Biochemist: The target is an RHS repeat domain-containing protein from Pseudomonas.

Target sequence: NCEKQPAHGFLPYEYDQQNRLTAEHQGWGTLRYGYDACGQLQKLRLPDNNRVVFNHAKGGHLATAELNGETLTSHLFKSGQEHQRQQGQLLSHYHYDDQQRLHAHAVTQQDHYLYQRQYDYDKSSNLTRLLDTRKGEHHYHYDPLNRLTRADHSQDLQERFGHDPAGNLLMQNRPGPDIVAGNRLLMQGDYHYDYDAFGNLIRERRGKGHQLVTEYRYDCQH

Starting minibinder: MKYSPELKASVLQIAEELGQNGIPVSKEELREKVEEIFESLDGEESAEEVIKIVITELFDYLNEQ

In silico complex, binder last:
Amino acid sequence: NCEKQPAHGFLPYEYDQQNRLTAEHQGWGTLRYGYDACGQLQKLRLPDNNRVVFNHAKGGHLATAELNGETLTSHLFKSGQEHQRQQGQLLSHYHYDDQQRLHAHAVTQQDHYLYQRQYDYDKSSNLTRLLDTRKGEHHYHYDPLNRLTRADHSQDLQERFGHDPAGNLLMQNRPGPDIVAGNRLLMQGDYHYDYDAFGNLIRERRGKGHQLVTEYRYDCQH
Amino acid sequence: MKYSPELKASVLQIAEELGQNGIPVSKEELREKVEEIFESLDGEESAEEVIKIVITELFDYLNEQ
Repeated sequence: NCEKQPAHGFLPYEYDQQNRLTAEHQGWGTLRYGYDACGQLQKLRLPDNNRVVFNHAKGGHLATAELNGETLTSHLFKSGQEHQRQQGQLLSHYHYDDQQRLHAHAVTQQDHYLYQRQYDYDKSSNLTRLLDTRKGEHHYHYDPLNRLTRADHSQDLQERFGHDPAGNLLMQNRPGPDIVAGNRLLMQGDYHYDYDAFGNLIRERRGKGHQLVTEYRYDCQH
Repeated sequence: MKYSPELKASVLQIAEELGQNGIPVSKEELREKVEEIFESLDGEESAEEVIKIVITELFDYLNEQ
């Protein structure tokens, strides 16, 4: 949303009676927004005449997103939680525990499993174990204030996190791998990880003096 | 940039709508990921192709979270 303040003398925005944006006029064209009877964004018309339609199901969650009549995503919800997500040939399956926390996530393509993950929690709902068919087993440890203090990974990889009295994360006391959020590649440290085009771990190295160093960057480096 | 600002703005709006419907990531994280995906493209794709590619890679990313 690249808005410019009104140096143009033209009305750059239009709103409906509920003060929701219905048109945005930019020098390059106009974006138009439509809403369903429940007030949720339903239509987005792009300046190049591409049209996106968001169809919402009973209960208000997104059921499908379409581009020019072609389905981009489909979502199946039960009791307010997403149980399946289809995008192209990828199908995600989500399962929840008795406390409605994500317990399992599997991704399939043409009924073939690409990977699966299982999540376990302590009584405070901290994630304590992640079992991942691509990246192995990970264990997470917390202090009495529920702050992450240690992550143990498959193949003897371990990460430690210190906190000051205010709860700010401290630097590790030794050189160690940098953490990338979620199940993303660790960028550096004593381990080096290789992935295929689908994000599956296909090789792990722990070298004598770091024989081949491969650095992967996903979000923050460019 | 290899792509027009209007295409980028359109894709960001689509991503934000998808991210608001039960996806456990912030709007800022979605925007950063979309920007990253745009930087990886070659610049030869049509607008429709870009939208599909970015949305596909965004959901691949979200499946990894």

Structural biologist: All structures and binding effects here are computed, not measured, and may be mistaken.

Biochemist: What does S10->D do? The serine, in the binder's first helix, rests against target L46.

Structural biologist: The mutant scores below the parent and has no reliable pose. A larger, charged group probably fits poorly beside that leucine.

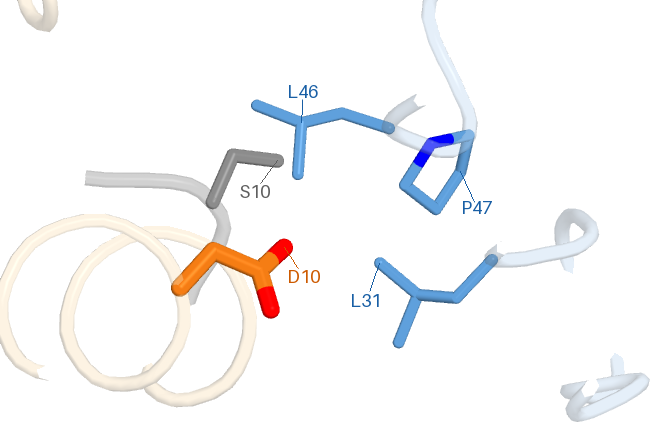
S10->D near target L31, L46 and P47, with the old side chain gray, the new one orange and target residues blue, as in every close-up. Throughout, dashed lines are the polar contacts of just the one model drawn; the text counts only contacts that most of the models share.

Biochemist: And E6->Y + E17->F? In the same helix, E6 touches target W28, and E17 touches L41 and F54.

Structural biologist: Predicted binding is essentially unchanged, so the parent stays. The rings keep those partners, Y6 adding target P47 and F17 adding H56 and L62. But the binder shifts and its N63 leaves target H105, perhaps cancelling the gain.

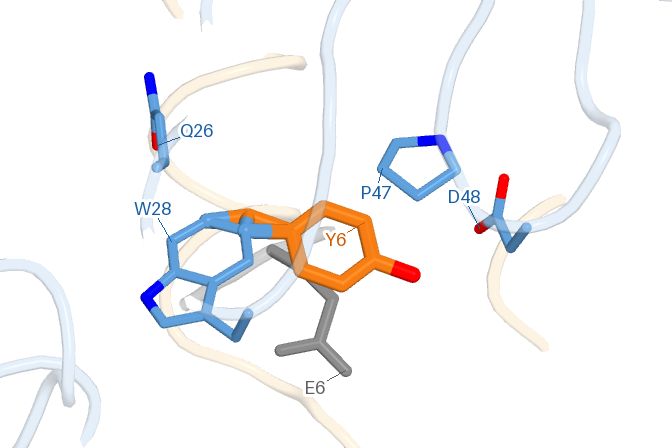
E6->Y with target W28, P47 and D48.

Biochemist: What about I55->L, in the third helix? The isoleucine only grazes target Q87.

Structural biologist: It scores above the parent and replaces it. L55 meets target L72, and binder T56 gains Q89 and L90 as the pose adjusts, though N21, F59 and N63 each lose a partner. Leucine's different branching likely suits this nonpolar spot.

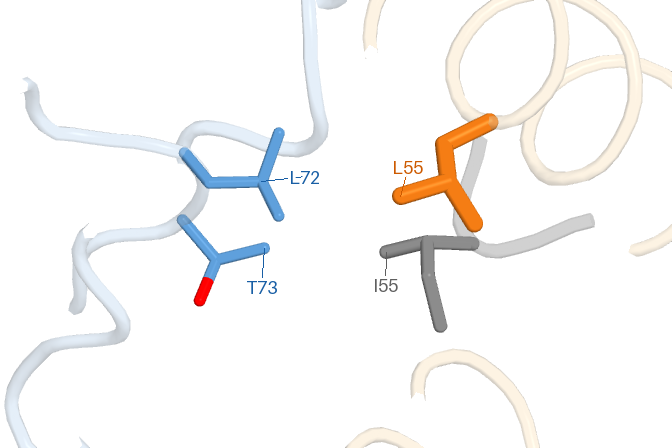
I55->L with target L72 and T73.

Biochemist: One turn along, F59 lies against target T73 and Q87. What happens with F59->Q?

Structural biologist: Predicted binding is far weaker, with no dependable placement. A flexible amide presumably cannot replace the ring's broad nonpolar face.

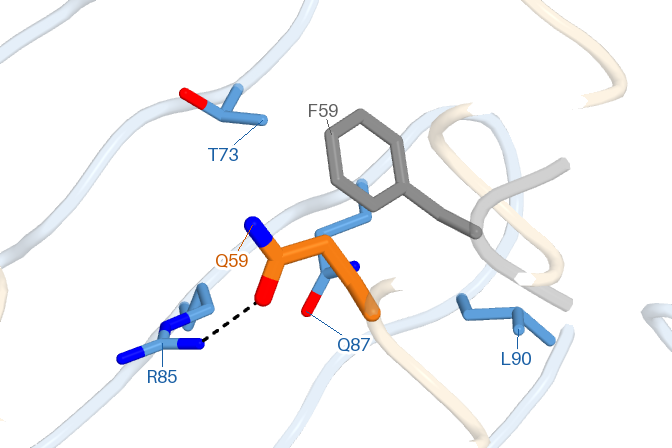
F59->Q with target T73, R85, Q87 and L90.

Biochemist: And F59->S, at the same contacts?

Structural biologist: This scores far below the parent. Serine keeps only Q87. In the shifted pose, binder N21 gains a backbone hydrogen bond with target R85, but L18 loses target F54. The missing bulk seems to unsettle the first helix too.

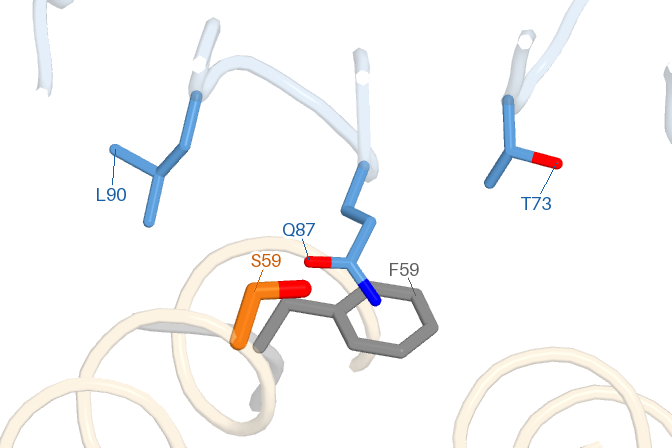
F59->S with target T73, Q87 and L90.

Biochemist: What of P24->E + F59->S? The loop proline brushes target R203 and E215.

Structural biologist: Predicted binding is much weaker, and the pose is uncertain. F59->S alone is already costly, so this says little about P24.

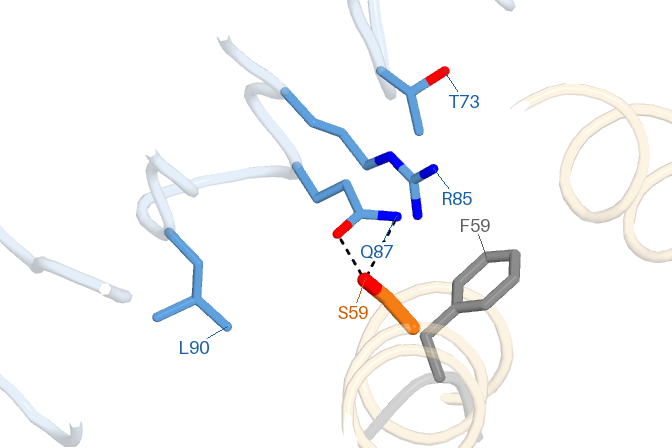
F59->S, from the double mutant, with target T73, R85, Q87 and L90.

Biochemist: Near the binder's end, E64 forms a salt bridge with target R134. How does E64->S fare?

Structural biologist: Predicted binding is stronger, making this the parent. The pose shifts, and S64 lightly touches target Y115, R117, R134 and K135. The contacts don't explain the gain, though an exposed salt bridge is often worth little.

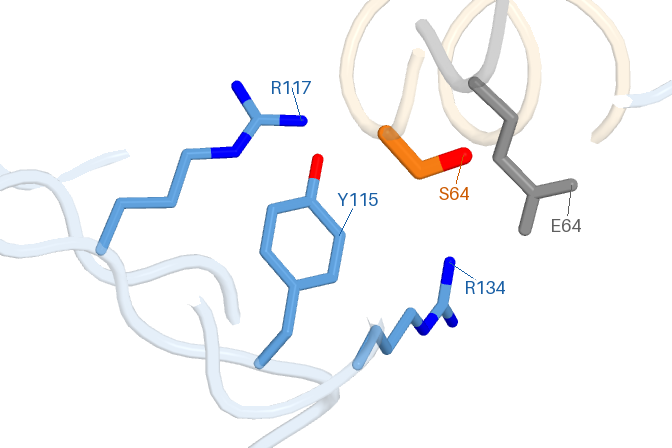
E64->S with target Y115, R117 and R134.

Biochemist: And L7->M? That first-helix leucine just reaches target D48.

Structural biologist: It falls far below the parent. M7 has no lasting target contact, although the shifted binder gains hydrogen bonds to target N68 and Y115. The leucine may help hold the binder's own helices together.

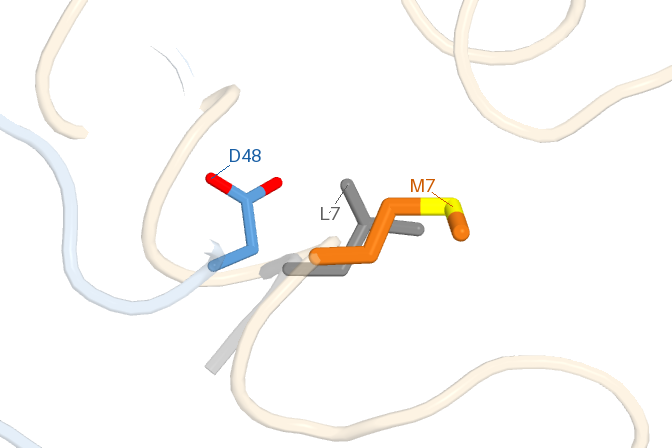
L7->M with target D48.

Biochemist: Next is F59->Q + N63->E. F59 now rests on target Q87, while N63 hydrogen-bonds to Q87 and makes a backbone hydrogen bond with R117.

Structural biologist: Predicted binding drops sharply, leaving no credible pose. Since F59->Q does similar harm alone, the glutamate's effect is unclear.

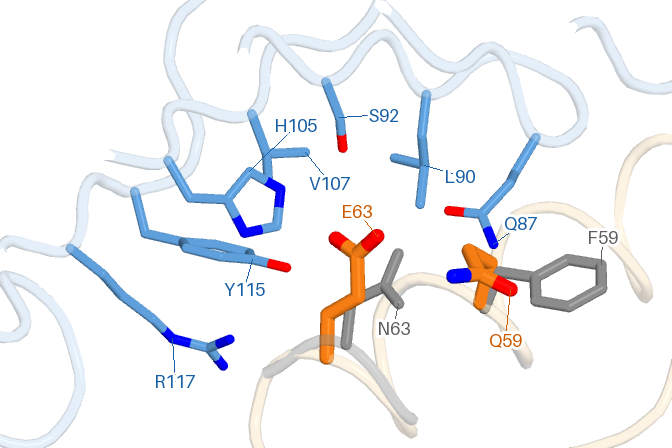
F59->Q + N63->E laid onto the parent's pose, with target Q87, H105, Y115 and R117.

Biochemist: What about Y61->E? That third-helix tyrosine makes no consistent target contact.

Structural biologist: The mutant scores far below the parent and cannot be placed reliably. No direct contact accounts for that; the ring may support the binder's fold.

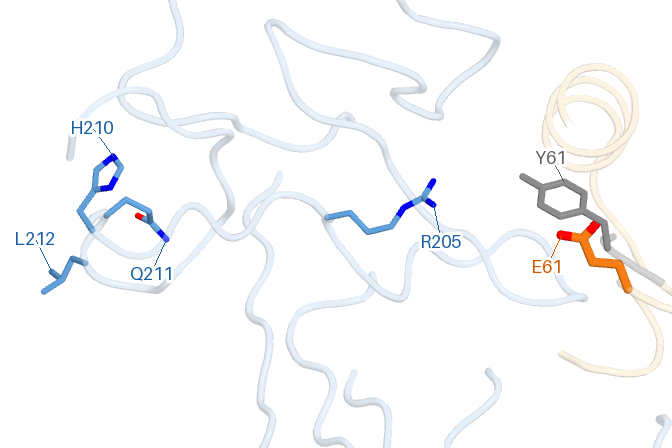
Y61->E with target R205, H210, Q211 and L212.

Biochemist: And E36->A, in the second helix, also clear of the target?

Structural biologist: Predicted binding is weaker. Alanine stays clear too, while the pose moves and binder F59 regains target T73. Those contacts leave the decline unexplained.

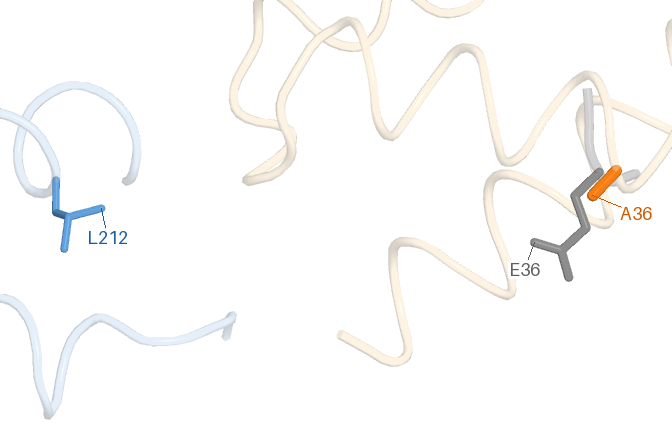
E36->A with target L212.

Biochemist: How about G22->Q + A47->M? The loop glycine holds no target contact, and the third-helix alanine skims target N50.

Structural biologist: The pair scores below the parent. Q22 grazes target E82 and R85, and M47 grazes D48 and N50. Binder E48 gains a hydrogen bond to target N68, but T56 stops packing against Q89. Either larger residue could be nudging the binder aside.

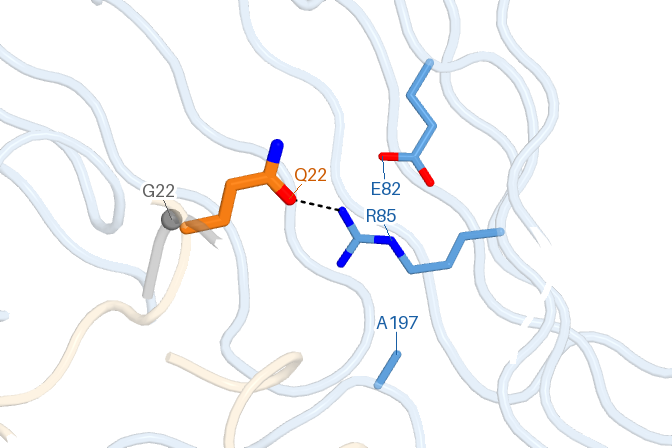
G22->Q with target E82, R85 and A197.

Biochemist: What does S10->N do? In this parent, S10 touches target L46 and hydrogen-bonds to D48.

Structural biologist: Predicted binding is far weaker, with no clear pose. Neutral asparagine suffers as well as aspartate, which points to size more than charge.

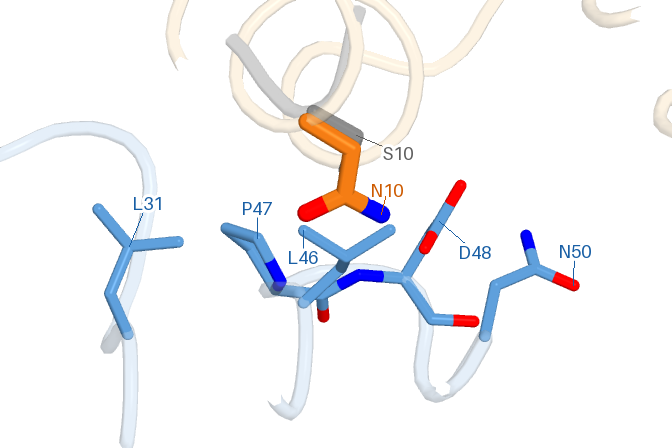
S10->N laid onto the parent's pose, with target L46, P47 and D48.

Biochemist: And L62->E + N63->Q? Binder L62 has no regular target partner, while N63 bonds with target Q87 and R117.

Structural biologist: It scores far below the parent, and its placement is doubtful. The new charge could disturb the helix packing, or the longer amide could misalign a hydrogen bond; the pair can't distinguish these.

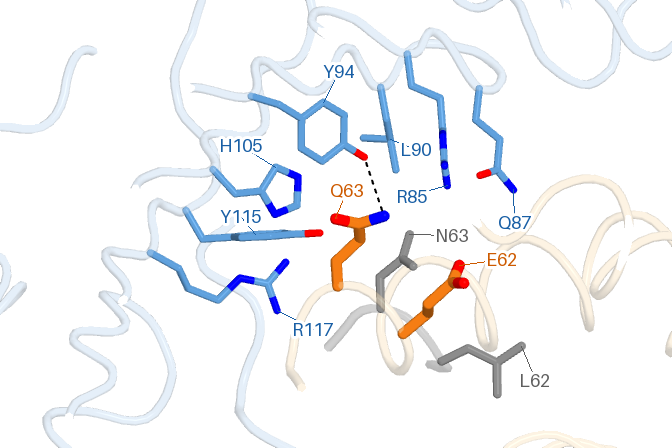
L62->E + N63->Q with target R85, Q87, Y115 and R117.

Biochemist: What about L62->D alone, at that same leucine?

Structural biologist: Predicted binding is much weaker, again without a trustworthy pose. Aspartate is poor in helices, and both acids remove a nonpolar side chain that probably braces the binder.

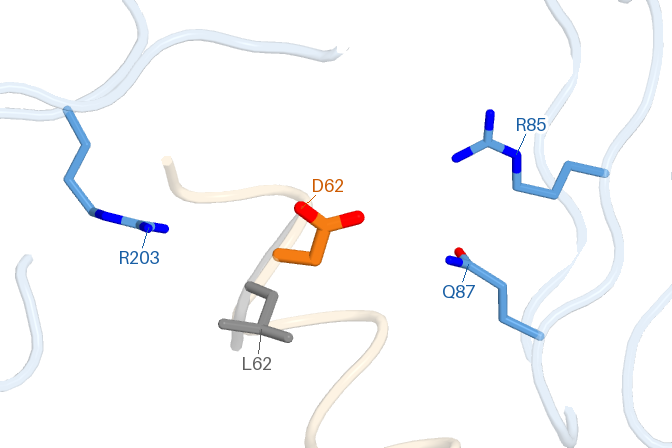
L62->D laid onto the parent's pose, with target R85, Q87 and R203.

Biochemist: And F59->L + Y61->L? F59 leans on target Q87, and Y61 has no stable partner there.

Structural biologist: The mutant lands far below the parent, with no settled pose. Being nonpolar is apparently not enough at one or both positions, but the mutations can't be separated.

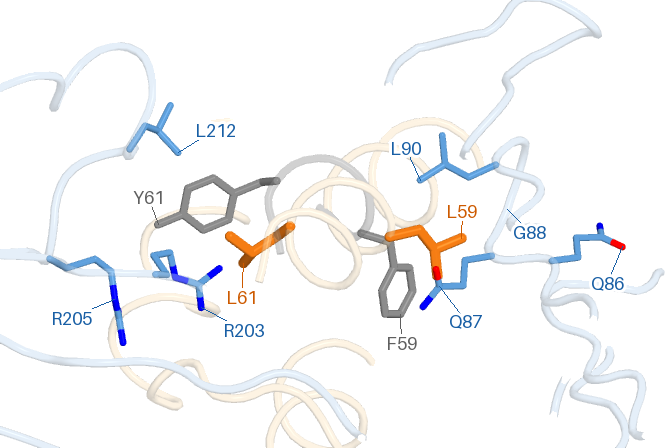
F59->L + Y61->L laid onto the parent's pose, with target Q87, L90, R203 and L212.

Biochemist: What happens with I14->V + I23->Y? I14, in the first helix, touches target L46 and V52; I23, in the following loop, has no persistent target contact.

Structural biologist: Predicted binding is far stronger, and this becomes the parent. V14 keeps only L46, while Y23 hydrogen-bonds to target R85 and Q87. As the binder shifts, S10 bonds to the backbone of target D48, L18 trades target T73 for A65, N21 gains a backbone bond with R85, and T56 loses Q89. Valine may let the helix settle while tyrosine reaches polar partners, but neither is tested alone.

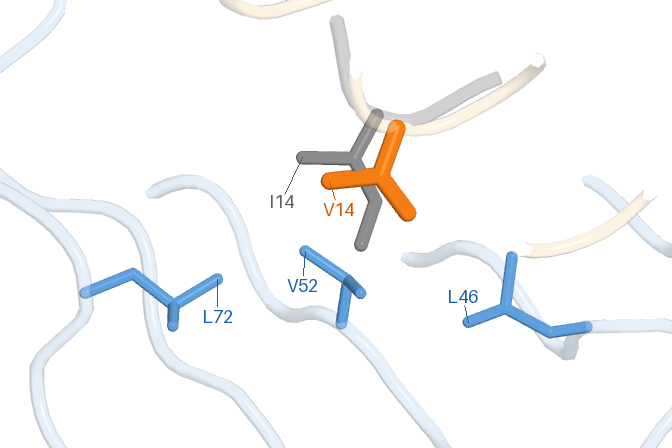
I14->V with target L46, V52 and L72.

Biochemist: Which design is best overall?

Structural biologist: That last one, carrying I14->V + I23->Y + I55->L + E64->S. It scores far above the start, with a confidently predicted interface.

Final sequence: MKYSPELKASVLQVAEELGQNGYPVSKEELREKVEEIFESLDGEESAEEVIKIVLTELFDYLNSQ

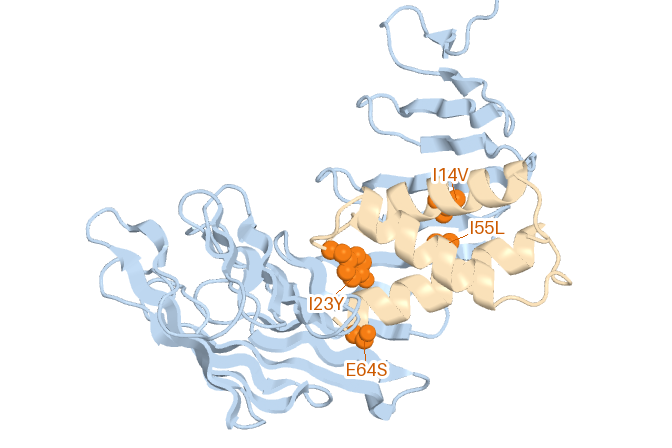
The final complex, target pale blue and binder pale orange, with side chains that differ from the start as orange spheres.

Biochemist: So what does this target want from a binder?

Structural biologist: The predictions favor two helices lying across its largely nonpolar strands. In the first, small S10 fits by target L46 and bonds to D48, while V14 and L18 cover L46, F54 and A65. In the third, I51 and K52 cover target L67, leucine at 55 meets L72, and aromatic F59 lies on T73 and Q87.

Polar groups complete the interface: binder Y23 bonds to target R85 and Q87, N63 to Q87 and R117, and S64, in the final pose, to R134.

The predictions argue against enlarging S10, making position 59 small or polar, swapping L7 for methionine, or putting acids at 61 and 62. Those last three positions hardly touch the target, but probably keep the binder in shape.